# Designing a minibinder for a CHRD domain-containing protein

The target is a CHRD domain-containing protein from an Opitutaceae bacterium.

Target sequence, possibly a single domain: MSTPTATLTLSNVVFHTLPTFSTATFSLTSSDPTADFSFDNVGNTLTIQAASTTAQVEITFVLDDANHILTGLAFMPDGSAEVGRRAFPDIAVSRSTTCSTLVVTDDYSLNGTVAQTFPFVLLIQRVSDGHVGGIDPGIINNPNEN

Starting binder: FNAEFIVKLLVAILLSGNEKEFRRLIREIYEELSEEQVEQIKRRAREMLEESEGDPSKRVPLLQSDGTIKSEVLADLLREVMRKMEEVKRELEQ

This is the structural model for those sequences.
């Protein structure tokens, strides 16, 4: 069975002054017989529904904005119960000449059977002046009971 | 306003090694946010540091290829964030 994959394409990146996050428009593309992907544009959250035995899910972030560089991603402690942090995505950065692609591997089978939410920060750099901003999307692992 | 997001951003920028942007963000915090908001950021950073020091060998999610980092490393990063915030504050008060 192939690894379920989704692509989130970012466009229209806007840097705001604090306390406002940087923002972007996200567009979801997925091709997958074994997982349902959905994206909530209000909360910038990707929900992944797949069997709890799914080994991995691969999420690709693509920046379609020539004025910015996608430089990285940070998953941060949220203060929640320590037992619930079993599905920590590996960070794999694949760079083009525009630094526009970042690949996240979600070790989905480590999640367990209860839905979990993983907020993170996408690091974006503006080419014109080198300023760094952050966009705070999230991933929900919502495994199916078999 | 989300103090935890700002702390996360500071830690991520510090990890990236971008000292210029790390200092710039700290200056923006002091220049653009209220004293109450600045104190909320400092308070959240201290809370995260205390959590990290409580179990130094515990692995927590962060910018690693395996998706985790030892709490003792996060504690070091949080100490540096707080230290740099005080340094920049003193510079701005001159």

All structures here are computed, and every effect on binding is a judgment drawn from a model's view of the interface, not a measurement.

## The first helix

What does Phe1Met do to the starting binder, which the model cannot place reliably on the target?

Prediction: The variant is more likely to bind, by the model, and becomes the parent, the design on which further replacements are made. Met1 sits in the loop before the first helix and makes no consistent contact with the target, so its contacts do not explain the gain.

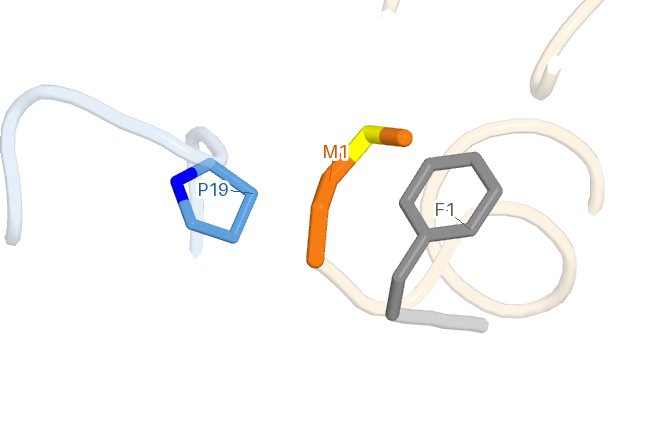
Phe1Met near target Pro19, with the old side chain in gray, the new one in orange and the target in blue. The close-ups each come from a single predicted structure, whose polar contacts are dashed; only those that persist from model to model count as bonds in the text.

How does the binder respond to Phe5Arg, in the first helix?

Prediction: Binding becomes far less likely in the model, and Phe5 stays. Its ring lies against target Phe21, Gly134, Ile135 and Asp136, whereas the arginine variant has no dependable placement. This largely nonpolar patch probably suits a ring better than a charged side chain, despite the nearby aspartate.

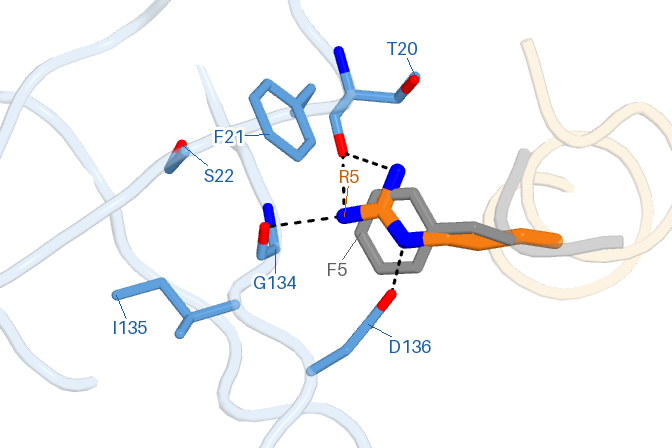
Phe5Arg with target Phe21, Gly134, Ile135 and Asp136.

## The strand and the fourth helix

What follows from Leu63Phe, in the binder's strand?

Prediction: The model finds this variant much less likely to bind, so the parent stands. Leu63 has no stable target partner at this stage, yet phenylalanine leaves the whole binder's position uncertain. No lost contact at this position accounts for that.

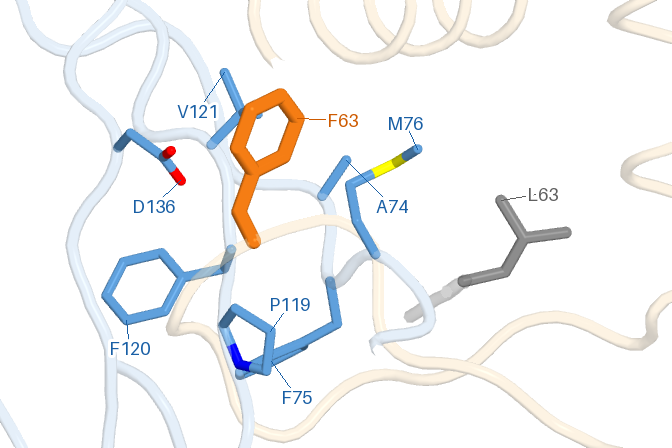
Leu63Phe laid onto the parent's pose, with target residues including Ala74, Phe75, Met76 and Val121.

How does Leu62Met, one residue earlier, fare?

Prediction: It is predicted to bind more tightly and is carried forward. Leu62 rests against target Met76, while Met62 lightly brushes target Ala74, Phe75, Met76 and Ile91. A flexible, unbranched side chain may follow this nonpolar surface more easily.

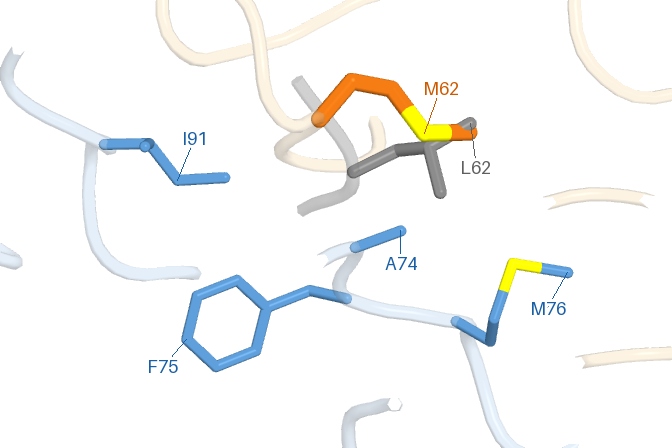
Leu62Met with target Ala74, Phe75, Met76 and Ile91, the old binder laid onto the new pose.

What is the effect of Leu74Phe, in the fourth helix?

Prediction: Tighter binding is expected, and this variant becomes the parent. Leucine only grazes target Met76 and Pro77, but phenylalanine settles against both, plausibly because its ring offers a broader face.

The binder also moves. Its Lys8 gains a salt bridge to target Asp78 and its Ser65 meets target Gly72, while its Pro61 loses contact with target Phe75 and its Glu4 approaches the like charge of Asp78. The gain may reflect this whole rearrangement.

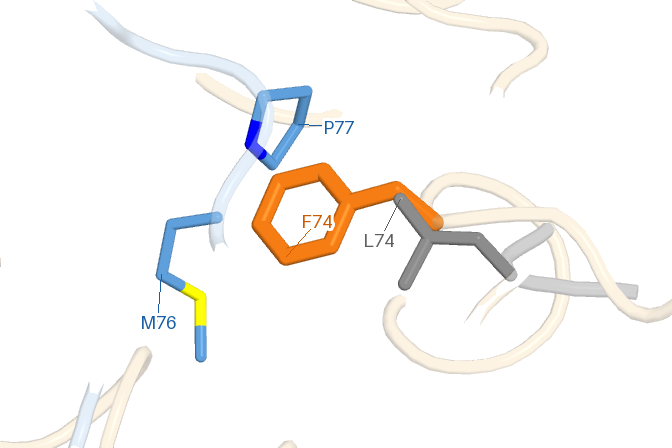
Leu74Phe with target Met76 and Pro77.

What does Leu63Phe do in this repositioned parent?

Prediction: Predicted binding is far weaker, and leucine is retained. Leu63 now sits against target Ile91, whereas phenylalanine only skims target Leu73, Ala74 and Ile91. The binder shifts, losing the Lys8 salt bridge to target Asp78 and the Lys58 contact with target Pro77. Binder Val60 and Pro61 gain contacts with target Pro77 and Phe75, respectively, and binder Glu4 leaves Asp78, but these changes apparently do not compensate.

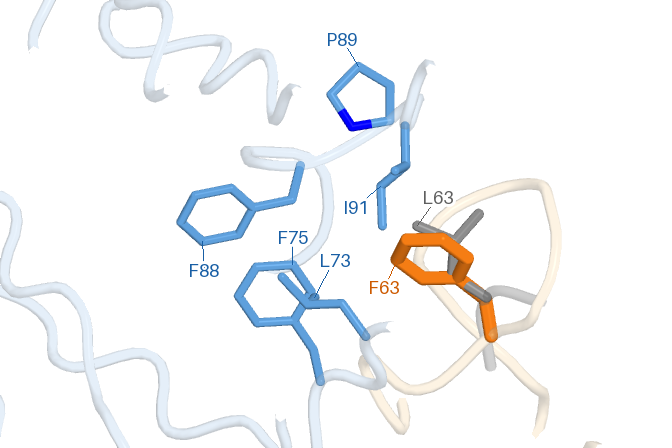
Leu63Phe with target Leu73, Phe75, Phe88, Pro89 and Ile91.

## The first and second helices

Does Ile6Leu, an exchange of isomers in the first helix, make a difference?

Prediction: The variant is predicted to bind more tightly, and Leu6 joins the parent. Both side chains lie against target Pro19, so the contacts leave the gain unexplained. One possibility is that leucine, which branches farther from the backbone, fits better into a helix.

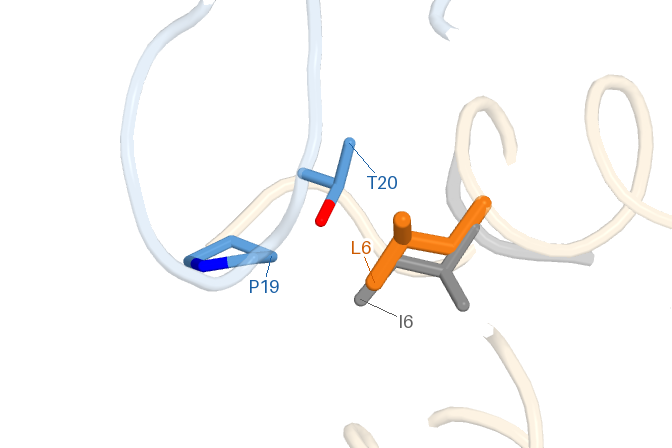
Ile6Leu with target Pro19 and Thr20.

What happens with Glu21Val, in the second helix?

Prediction: By the model, binding is much less likely, so Glu21 stays. The glutamate nestles against target His131 and Val132, hydrogen bonding to the histidine and to the valine's backbone. The replacement has a short side chain that cannot form such bonds, which probably explains why the model no longer settles on a pose.

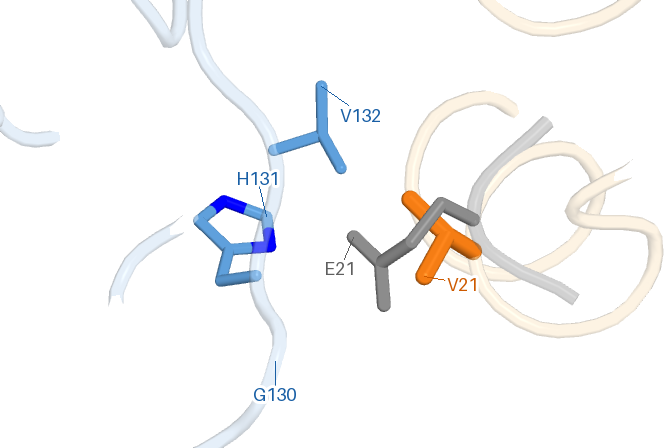
Glu21Val laid onto the parent's pose, with target Gly130, His131 and Val132.

How does Ser16Trp, in the first helix, compare with the parent?

Prediction: Modelled binding is about the same, and the replacement is not adopted. Serine just reaches target Leu123, while tryptophan lies against both Leu123 and Val132. Extra nonpolar contact does not automatically improve a design.

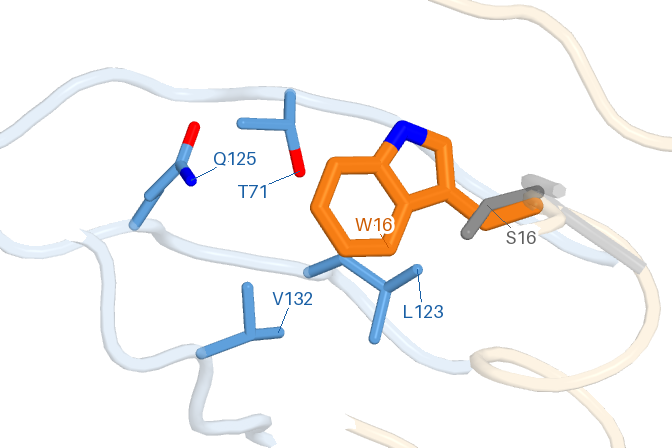
Ser16Trp with target Thr71, Leu123, Gln125 and Val132.

What comes of Arg24Leu, in the second helix?

Prediction: This variant is far less likely to bind, according to the model, and is set aside. Arg24 leans on target His131, but with leucine the binder cannot be placed with confidence. The loss of reach, charge or polarity could be responsible, and this variant alone cannot separate them.

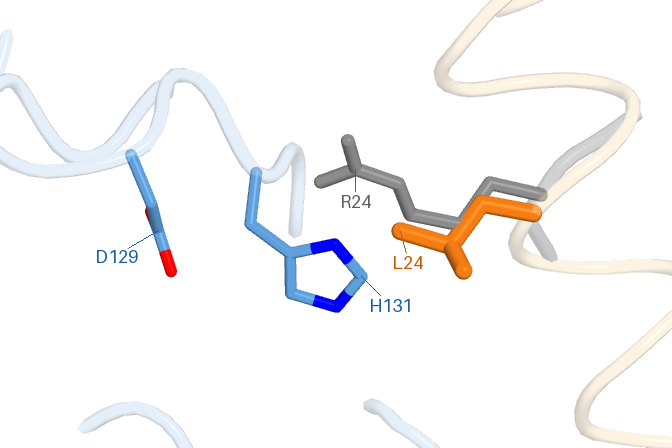
Arg24Leu laid onto the parent's pose, with target Asp129 and His131.

What does Ile13Val change in the first helix?

Prediction: Expected binding hardly changes, and Ile13 remains. Isoleucine sits firmly against target Val132, whereas the smaller valine makes glancing contact with target Leu123 and Val132. The position seems to tolerate a little less nonpolar bulk.

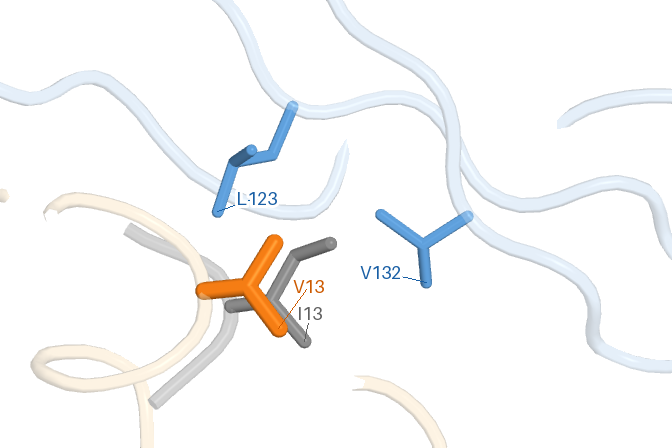
Ile13Val with target Leu123 and Val132.

How does the charge reversal Arg24Glu fare?

Prediction: It is predicted to bind about as tightly as the parent, which keeps Arg24. Contact with target His131 becomes faint, so neither close contact nor positive charge appears essential. Taken with the leucine result, this suggests that the position needs a polar side chain and accepts either charge.

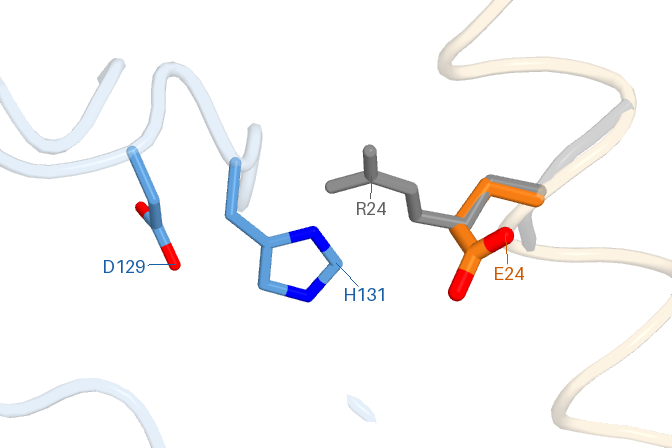
Arg24Glu with target Asp129 and His131.

## The strand pairing

What does Leu63Phe do now that the parent carries Leu6?

Prediction: Much weaker binding is predicted, and Leu63 is kept. In this parent it forms a backbone-to-backbone hydrogen bond with target Leu73 and tucks against target Val93 and Leu102. With phenylalanine the binder shifts and the residue has no lasting target contact, suggesting that the strand pairing is disturbed.

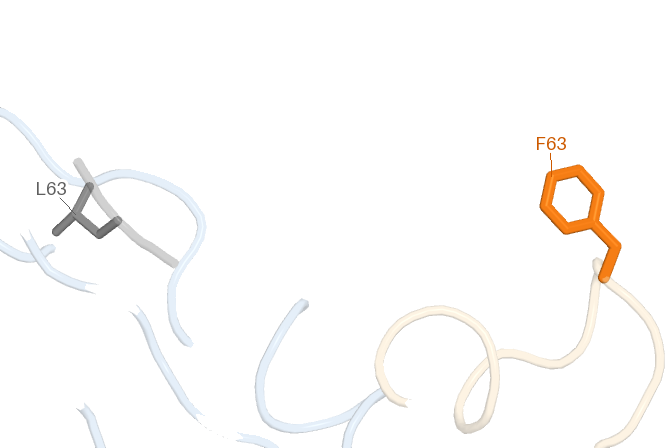
Leu63Phe with the old binder laid onto the new pose and no target residue near enough to draw.

And what of Leu63Tyr?

Prediction: Computed binding is roughly unchanged, so the parent stands. Tyrosine keeps the backbone bond to target Leu73 and trades target Val93 and Leu102 for Phe75. Binder Val60 gains contact with target Pro77, and binder Met62 with target Gly72. Meanwhile, binder Leu6 leaves target Pro19, and binder Glu28 loses its hydrogen bond to target Thr20. Since tyrosine is tolerated, ring size alone cannot explain the phenylalanine results; preserving the backbone pairing may matter more.

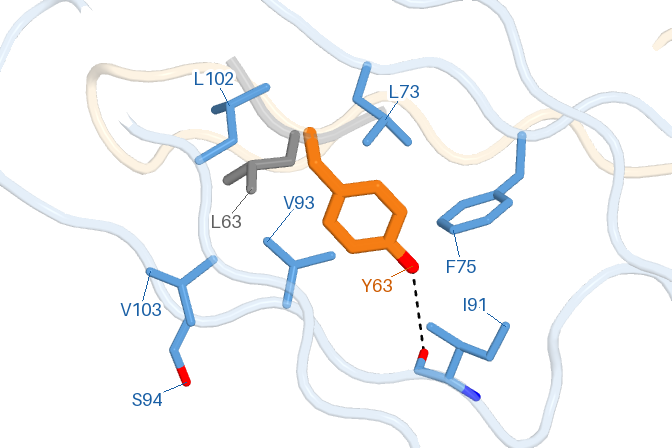
Leu63Tyr with target residues including Leu73, Phe75, Val93 and Leu102.

What is the result of Gln64Met, next along the strand?

Prediction: The model finds binding about equally likely, and Gln64 stays. Both side chains brush target Thr71 and Gly72, with another light contact moving from target Leu102 to Val93. Binder Ser65 gains a hydrogen bond to the backbone of target Thr71, without evident benefit.

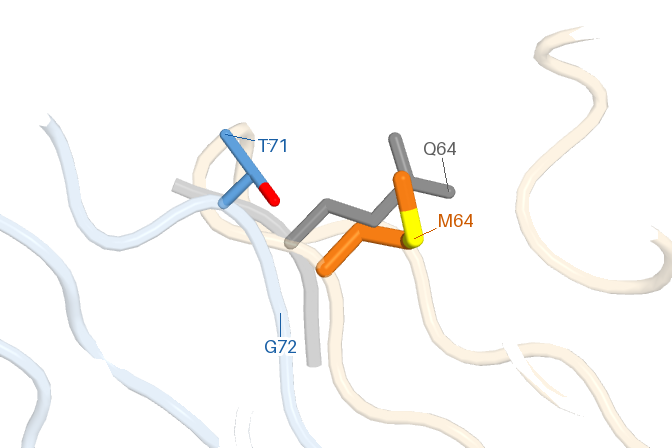
Gln64Met with target Thr71 and Gly72.

## The binder's loops

What does Lys58Arg do in the loop before the strand?

Prediction: The variant is predicted to bind far more weakly and is dropped. Lysine lies along target Pro77, whereas arginine meets target Gly79 and hydrogen bonds to its backbone. The binder shifts, bringing its Val60 against Pro77. Because the charge is conserved, arginine's shape and hydrogen bonding may be drawing the binder into a poorer position.

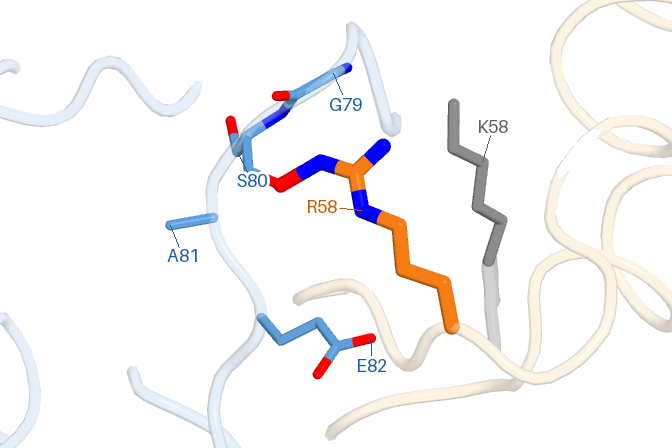
Lys58Arg with target Gly79, Ser80, Ala81 and Glu82, the old binder laid onto the new pose.

How does Leu33Phe, in the loop after the second helix, compare?

Prediction: Little changes in predicted binding, and Leu33 is retained. Phenylalanine turns a marginal contact with target Pro19 into a fuller one. Aromatic rings often sit well against proline, but here that seems to add little.

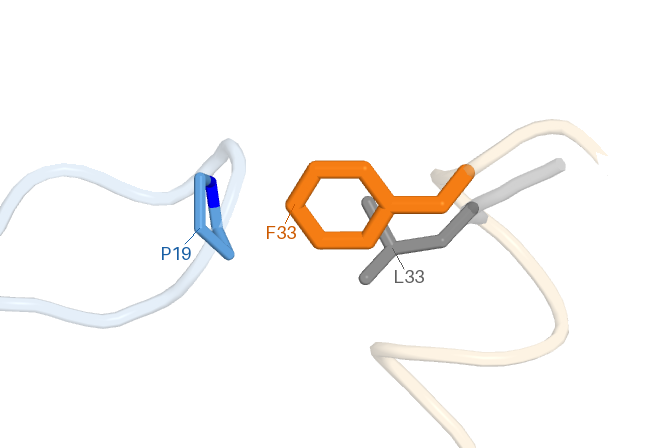
Leu33Phe with target Pro19.

## The whole interface

The best design is Phe1Met + Ile6Leu + Leu62Met + Leu74Phe. By the model, it is far more likely to bind than the starting binder, and its interface is predicted with confidence.

Final binder: MNAEFLVKLLVAILLSGNEKEFRRLIREIYEELSEEQVEQIKRRAREMLEESEGDPSKRVPMLQSDGTIKSEVFADLLREVMRKMEEVKRELEQ

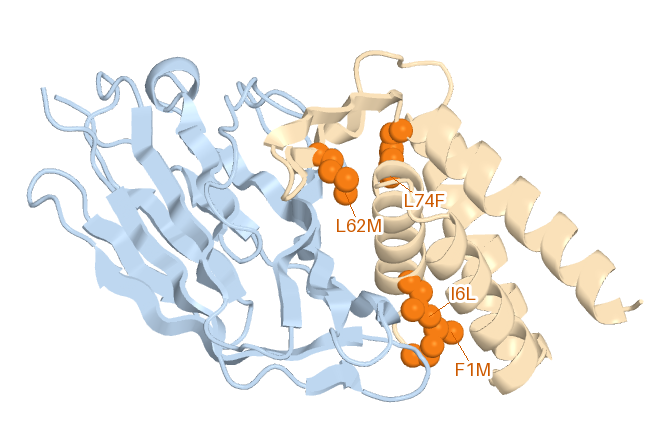
The final complex, with the target in pale blue, the binder in pale orange and the side chains that differ from the start as orange spheres.

The predictions favor a binder that pairs a strand with the target and covers the neighboring nonpolar surface with helices. Binder Pro61, Leu63 and Ser65 form backbone hydrogen bonds with target Phe75, Leu73 and Thr71, respectively. Leucine or tyrosine suits binder position 63, and flexible methionine suits position 62, where it ends up against target Ala74 and Leu123.

On the helices, the favored nonpolar residues are Phe5 for the patch around target Phe21 and Ile135, Leu6 for target Pro19, and Phe74 for target Pro77, which also meets the binder's loop residue Lys58. Near target His131, the model prefers a hydrogen-bonding glutamate at binder position 21 and a polar side chain, of either charge, at 24. The salt bridge from binder Lys8 to target Asp78 may help too, though no variant isolates it.

The predictions argue against arginine at binder positions 5 and 58, valine at 21, leucine at 24 and phenylalanine at 63. Aromatic rings at 16 or 33 are tolerated, but their added contact brings no predicted gain.